Q: The target is a transcriptional repressor from Bacteroidota.

Target sequence: MLKQLEERLQQKSIRPTAMRLLVLEFLDNRDSAISLTDLENGFERSDRITLYRTLKTFEEKGLVHSIDDGSGAPKYALCQDDCVSSYHRDLHVHFYCHSCRQTYCLPSYKIPDLRLPPGYIADEASLLVKGQCERCRA

Starting nanobody, numbered sequentially along the chain: EVQLVESGGGLVQPGGSLTLSCAASGFTFSAAAMAWYRQAPGKKRELVAGVFIGGFAVYMDSVKGRFTISRDNAKNSVYLQMNSLRAEDTAVYYCAAMEGNDSGSFYWGQGTLVTVSS

Backbone model:
């Protein structure tokens, strides 16, 4: 509902605007990550720079995370509450389907805890699995 | 007092068309973004389409190319033209208003039922 989405923005210190609410709603209505082009296609006659800045504000405030799935453009997905539960941000598996070219968050599948060599400090980690999703299997 | 009154719902065959209307009062309509939501039985309420004060629109993938949202600031009204209707479009359709840039007030109508069946 719009009330719940307004509260999600406020919890992340993002001032609600109609643009921000509708972008958040667009993201919340999907089960896969979206590119900026996907967002543009849903927001007819909208300014690409404004949509990009909205996504970047959401990313900076921890509402969405970006995914490099090797397709040449980043995709964006809403952070679930557990995206940063026991670990820092974006500590779950992402899946890229070669057949439908969709990218899915798999938040129940955590990235293994890795011990880095002395002097290495991790700012983020990601694990991308590529294959065929359940919808594309014949 | 803010009022949003939907109309135009009804029974229609698959492939048919309907136009929903929402008459608004009690706020500065020209300064609000307007949207249509729908709720099918057993489902959560979902965004269908929105229109901003500048007139540009957003559509969910499920309705893009079939539905058109528009607004008439002179009549304080927002419309949803629904074409090529499918059984899965059956739902109660709600008009919503998002007022203001900084405070994010929002209002709902009572809804109008659209049934798509043979």
């Amino acid at each position: 509902m719009l009330k719940q989405l307004e509260e999600r923005l406020q919890q992340k210190s993002i001032r609600p605007t109609a643009m921000r609410l509708l972008v958040l709603e667009f993201l919340d209505n999907r089960d896969s990550a979206i590119s900026l082009t996907d967002l543009e296609n849903g927001f007819e006659r909208s300014d690409r720079i404004t949509l990009y800045r909205t996504l970047k504000t959401f990313e900076e405030k921890g509402l969405v995370h970006s995914i490099d799935d090797g397709s040449g453009a980043p995709k964006y997905a809403l952070c679930q509450d557990d995206c940063v539960s026991s670990y820092h941000r974006d500590l779950h598996v992402h899946f890229y389907c070669h057949s439908c070219r969709q990218t899915y968050c798999l938040p129940s599948y955590k990235i293994p805890d890795l011990r880095l060599p002395p002097g290495y400090i991790a700012d983020e980690a990601s694990l991308l699995v590529k294959g065929q999703c359940e919808r594309c299997r014949a | 007092e803010v009022q949003l009154v939907e109309s135009g719902g009804g029974l229609v065959q698959p492939g048919g068309s309907l136009t929903l209307s929402c008459a608004a009062s009690g706020f500065t309509f020209s300064a609000a973004a307007m949207a249509w939501y729908r709720q099918a039985p057993g489902k959560k309420r979902e965004l269908v389409a929105g229109v901003f004060i500048g007139g540009f629109a957003v559509y969910m993938d499920s309705v893009k190319g079939r539905f058109t949202i528009s607004r008439d600031n002179a009549k304080n009204s927002v419309y949803l033209q629904m074409n090529s209707l499918r059984a899965e479009d059956t739902a109660v359709y709600y008009c919503a208003a998002m007022e203001g840039n900084d405070s994010g007030s929002f209002y709902w109508g009572q809804g109008t039922l659209v049934t798509v069946s043979s």

All structures and changes in binding here are computed predictions, not measurements.

What does D102G, in the binder's CDR3, do?

A: This variant is predicted to bind far more weakly than the start. The binder's D102 lies against target R15 and forms a salt bridge with it, whereas with glycine the nanobody cannot be placed reliably. Lost charge pairing or a looser loop may be responsible, at least in this sequence. The start remains the incumbent, the best design so far.

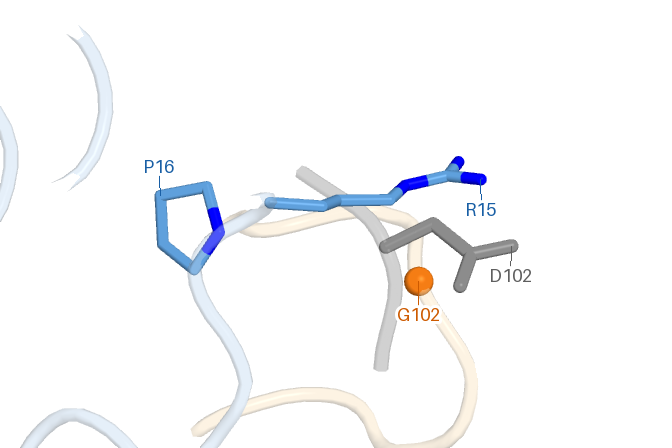
D102G near target R15 and P16, with the old side chain in gray, the new residue in orange and target residues in blue. Dashes in these pictures mark polar contacts in a single prediction; the text goes by what most predictions agree on, which may be fewer bonds.

Q: How does A33L in CDR1 fare?

A: Much weaker binding is predicted. The binder's A33 only grazes target A18, and the leucine variant has no dependable binding position. Leucine is considerably larger than alanine, so it may not fit the space beside this target helix.

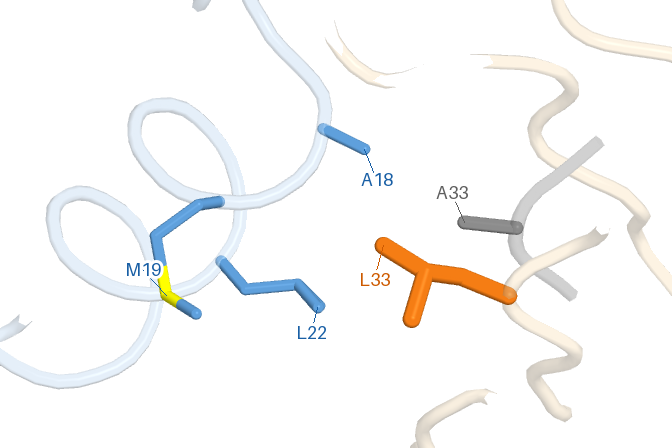
A33L with target A18, M19 and L22.

Q: What about F52E in CDR2?

A: It is predicted to bind far more weakly. The binder's F52 rests on a hydrophobic patch formed by target A18, M19, L22 and F43, and with glutamate no convincing complex emerges. Burying a charge against these nonpolar side chains would probably cost it its surrounding water and offer no partner in return.

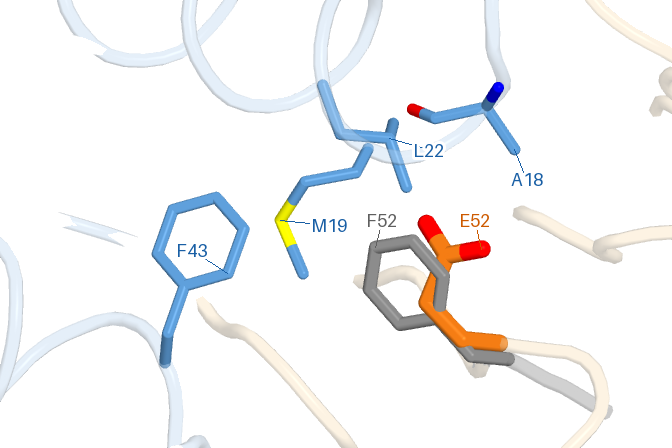
F52E, laid onto the earlier design's pose, with target A18, M19, L22 and F43.

Q: And D102S in CDR3?

A: Predicted binding falls sharply. Serine is polar but uncharged, so it cannot reproduce the aspartate's salt bridge to target R15, and the binder's placement becomes uncertain. Together with D102G, this suggests that the starting sequence relies on that aspartate.

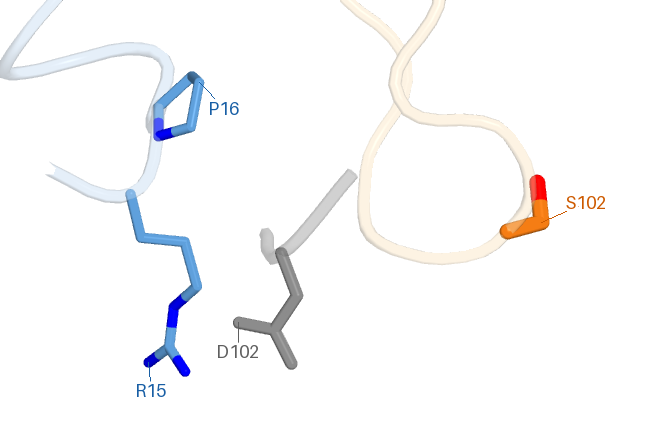
D102S, laid onto the earlier design's pose, with target R15 and P16.

Q: What happens next door, with N101S?

A: The variant is predicted to bind about as tightly as the incumbent, so the replacement is not kept. The binder's N101 brushes target P16, while serine makes similarly light contact with R15, P16 and T17. Neither small polar side chain seems to contribute much along this target loop.

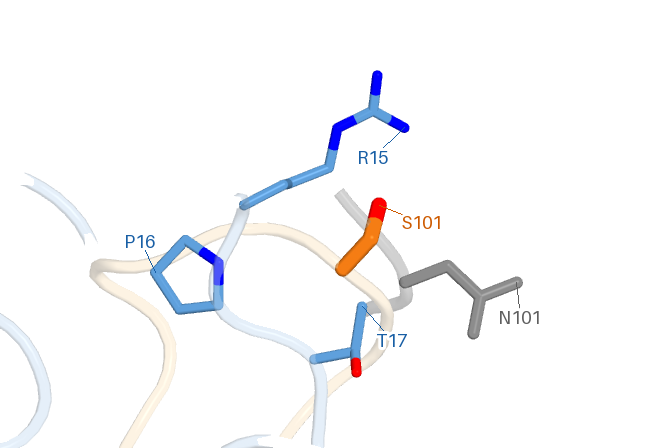
N101S beside target R15, P16 and T17.

Q: Further along CDR3, what does F106L do?

A: With leucine, the nanobody is predicted to bind much more weakly. Its F106 sits against L2 and K3 in the target's first helix, and the variant finds no well-defined position. Leucine is still hydrophobic, which suggests that the ring's reach and broad face matter here.

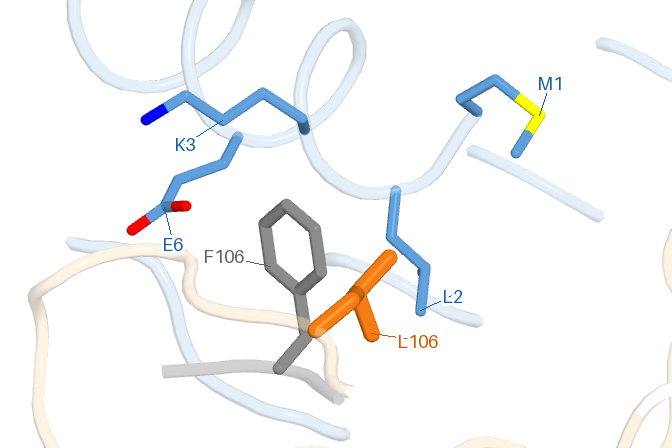
F106L, laid onto the earlier design's pose, with target M1, L2, K3 and E6.

Q: How about F56G in CDR2?

A: This one is predicted to bind more tightly, and it becomes the incumbent. The binder's F56 lies against target M19, R45 and S46, whereas glycine only skims E44, R45 and S46. Binder V58 also loses its contact with target G42, so the contacts do not explain the gain. One possibility is that glycine's flexibility eases the neighbouring backbone hydrogen bond between binder A57 and target E44.

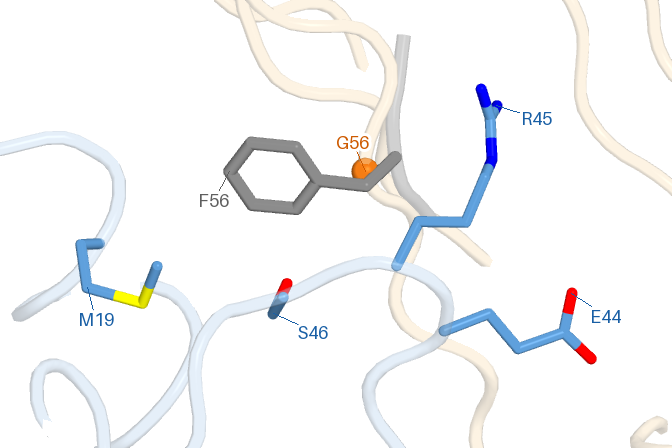
F56G with target M19, E44, R45 and S46.

Q: With G56 in place, what does A33T in CDR1 do?

A: Tighter binding is predicted, and the incumbent now carries both F56G and A33T. Where alanine hardly reaches target A18, threonine settles against it. Elsewhere, the binder's framework Y37 gains a hydrogen bond to target E25. A modest increase in size plausibly fills a gap too small for leucine, although A33L is judged on the starting sequence.

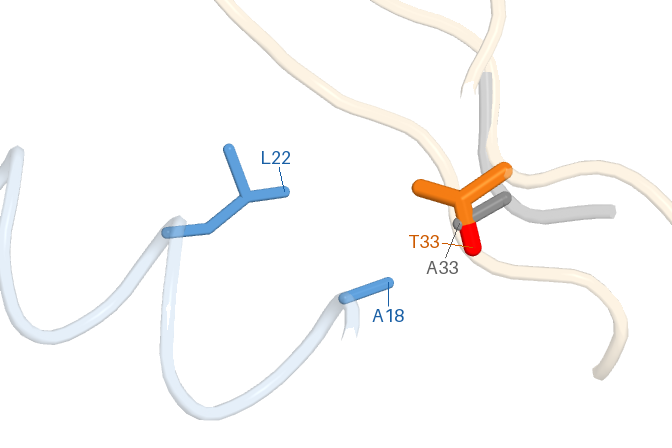
A33T beside target A18 and L22.

Q: What is the result for F52D in CDR2?

A: It is predicted to bind far more weakly than the incumbent. Here the binder's F52 covers target M19, L22 and F43, and aspartate leaves the complex without a trustworthy arrangement. As with glutamate, the likely problem is losing the ring and bringing a negative charge to a greasy surface.

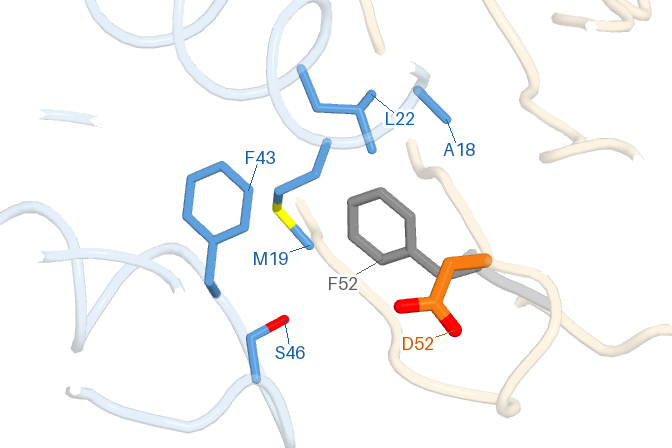
F52D with target A18, M19, L22, F43 and S46.

Q: And F52L at the same position?

A: The prediction is weaker binding, though the drop is smaller than with either acid. Leucine keeps the contact with target L22 but gives up M19 and F43. Its nonpolar chemistry appears to suit the patch, while phenylalanine spans more of it. F52 stays.

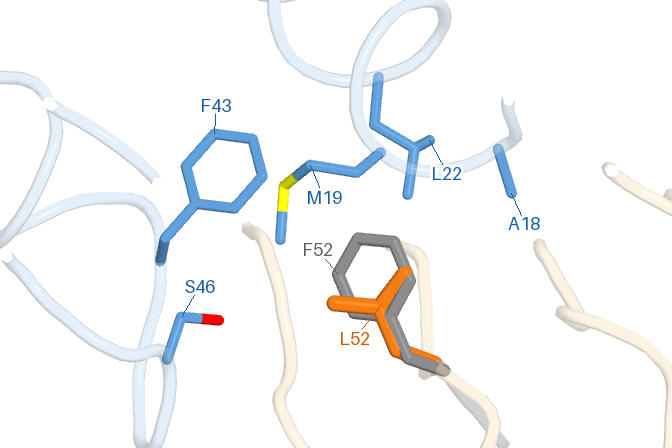
F52L with target A18, M19, L22, F43 and S46.

Q: What does S103Y do in CDR3?

A: Predicted binding is essentially unchanged, and the incumbent stands. The binder's S103 contacts target L21, whereas tyrosine leans on E6 and P16 instead. The larger side chain seems to trade one contact surface for another without a net benefit.

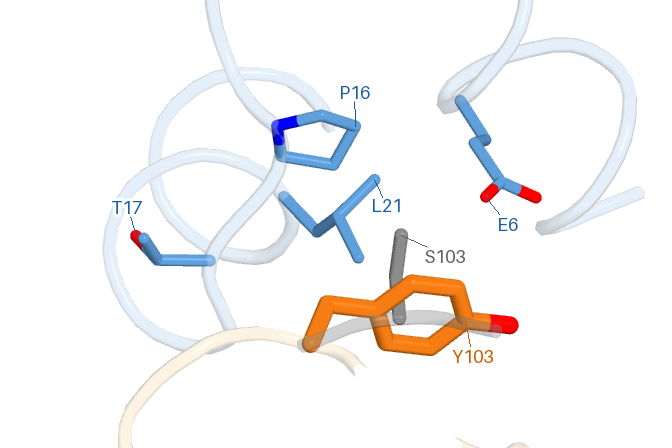
S103Y with target E6, P16, T17 and L21.

Q: How does G55Q in CDR2 compare?

A: It is predicted to bind about as well as the incumbent and is not carried forward. The backbone of binder G55 forms a hydrogen bond with target R45, while glutamine makes only glancing contact with that arginine. The bond may be worth little, or its loss may be offset in a way the contacts do not show.

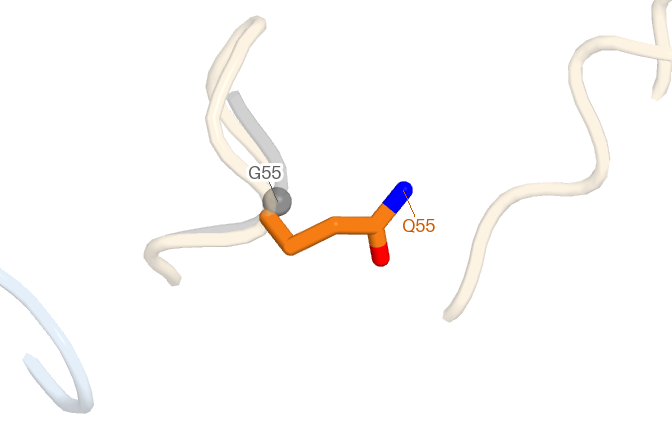
G55Q, with no target residue close enough to be drawn.

Q: What does D102G do in the CDR3 of the current incumbent?

A: Here it is predicted to bind more tightly, and the variant becomes the incumbent. The salt bridge to target R15 disappears, and glycine lightly meets target E6, P16, T17, A18 and L21. Binder F106 also gains contact with target K3. Removing the side chain may let CDR3 settle more comfortably against the target.

The same replacement sharply weakens predicted binding in the starting sequence. Perhaps F56G and A33T secure the complex enough to make the salt bridge dispensable, but no variant shows whether one or both are needed.

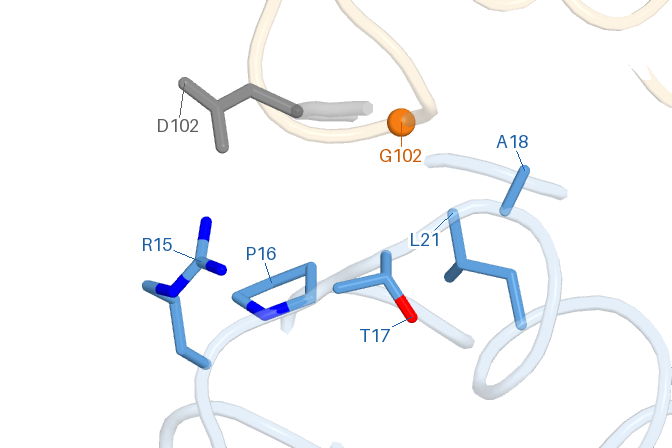
D102G with target R15, P16, T17, A18 and L21.

Q: What about G100Y, also in CDR3?

A: The variant is predicted to bind much more weakly. The binder's G100 has no consistent contact with the target. Tyrosine reaches target E25, F26 and N29, but the nanobody sits differently. In the incumbent's arrangement, those residues meet the binder's framework, so the new contacts probably come at the expense of a better overall fit.

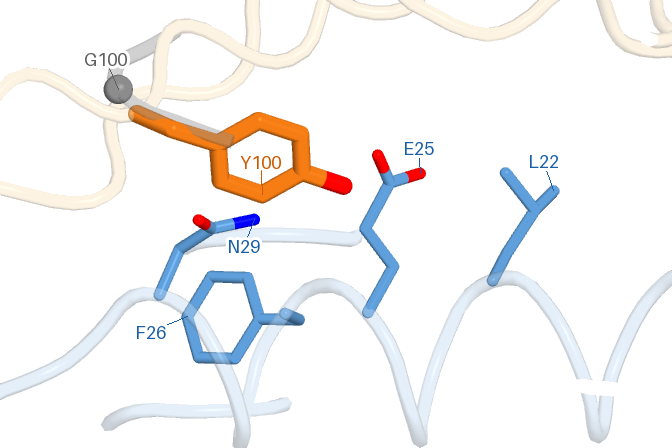
G100Y, with the old binder laid onto the new pose, near target L22, E25, F26 and N29.

Q: And G55Y in CDR2?

A: Far weaker binding is predicted, so glycine stays. The incumbent has a backbone hydrogen bond from G55 to target R45, while the tyrosine variant cannot be positioned with any certainty. Glutamine loses that bond with little predicted effect, so the bulky ring is the likelier cause, though the two variants also differ at position 102.

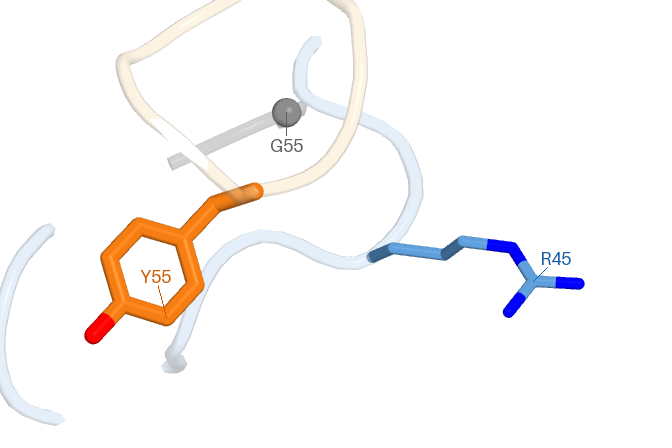
G55Y beside target R45.

Q: Which design comes out best overall?

A: The one carrying A33T, F56G and D102G, which is predicted to bind far more tightly than the start and has a confidently modelled interface.

Its sequence: EVQLVESGGGLVQPGGSLTLSCAASGFTFSAATMAWYRQAPGKKRELVAGVFIGGGAVYMDSVKGRFTISRDNAKNSVYLQMNSLRAEDTAVYYCAAMEGNGSGSFYWGQGTLVTVSS

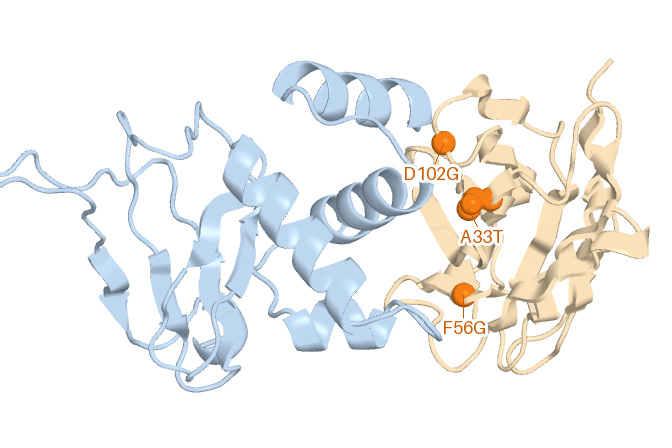
The whole final complex, with the target in pale blue, the binder in pale orange and the side chains that differ from the start as orange spheres.

Q: What does this target want from a binder?

A: The predictions favor hydrophobic cover for its helices, especially from aromatic rings. Binder F52 spans target A18, M19, L22 and F43, and binder F106 meets target L2, K3, E6 and L21. Around them, the binder's L47, V58 and M98 contact target L22, its M60 lies against F26 and N29, and its W108 covers M1 and L2.

Polar contacts complete the modelled interface. Binder A57, Y59 and N101 form backbone hydrogen bonds with target E44, G42 and A18, respectively. From the framework, Y37 bonds to target E25, K64 bonds to the backbone of target N41, and D61 makes a salt bridge with target R30. Apart from N101, these polar and surrounding hydrophobic positions are not varied, so their importance is inferred from the structure alone.

Elsewhere in the binder's loops, the predictions favor small residues: threonine at 33, glycine at 56 and, with those in place, glycine at 102. They disfavor an acid at 52, leucine at 33, 52 or 106, and tyrosine at 55 or 100. They also disfavor removing D102 from the otherwise unchanged start, so a replacement is best judged within the sequence that will carry it.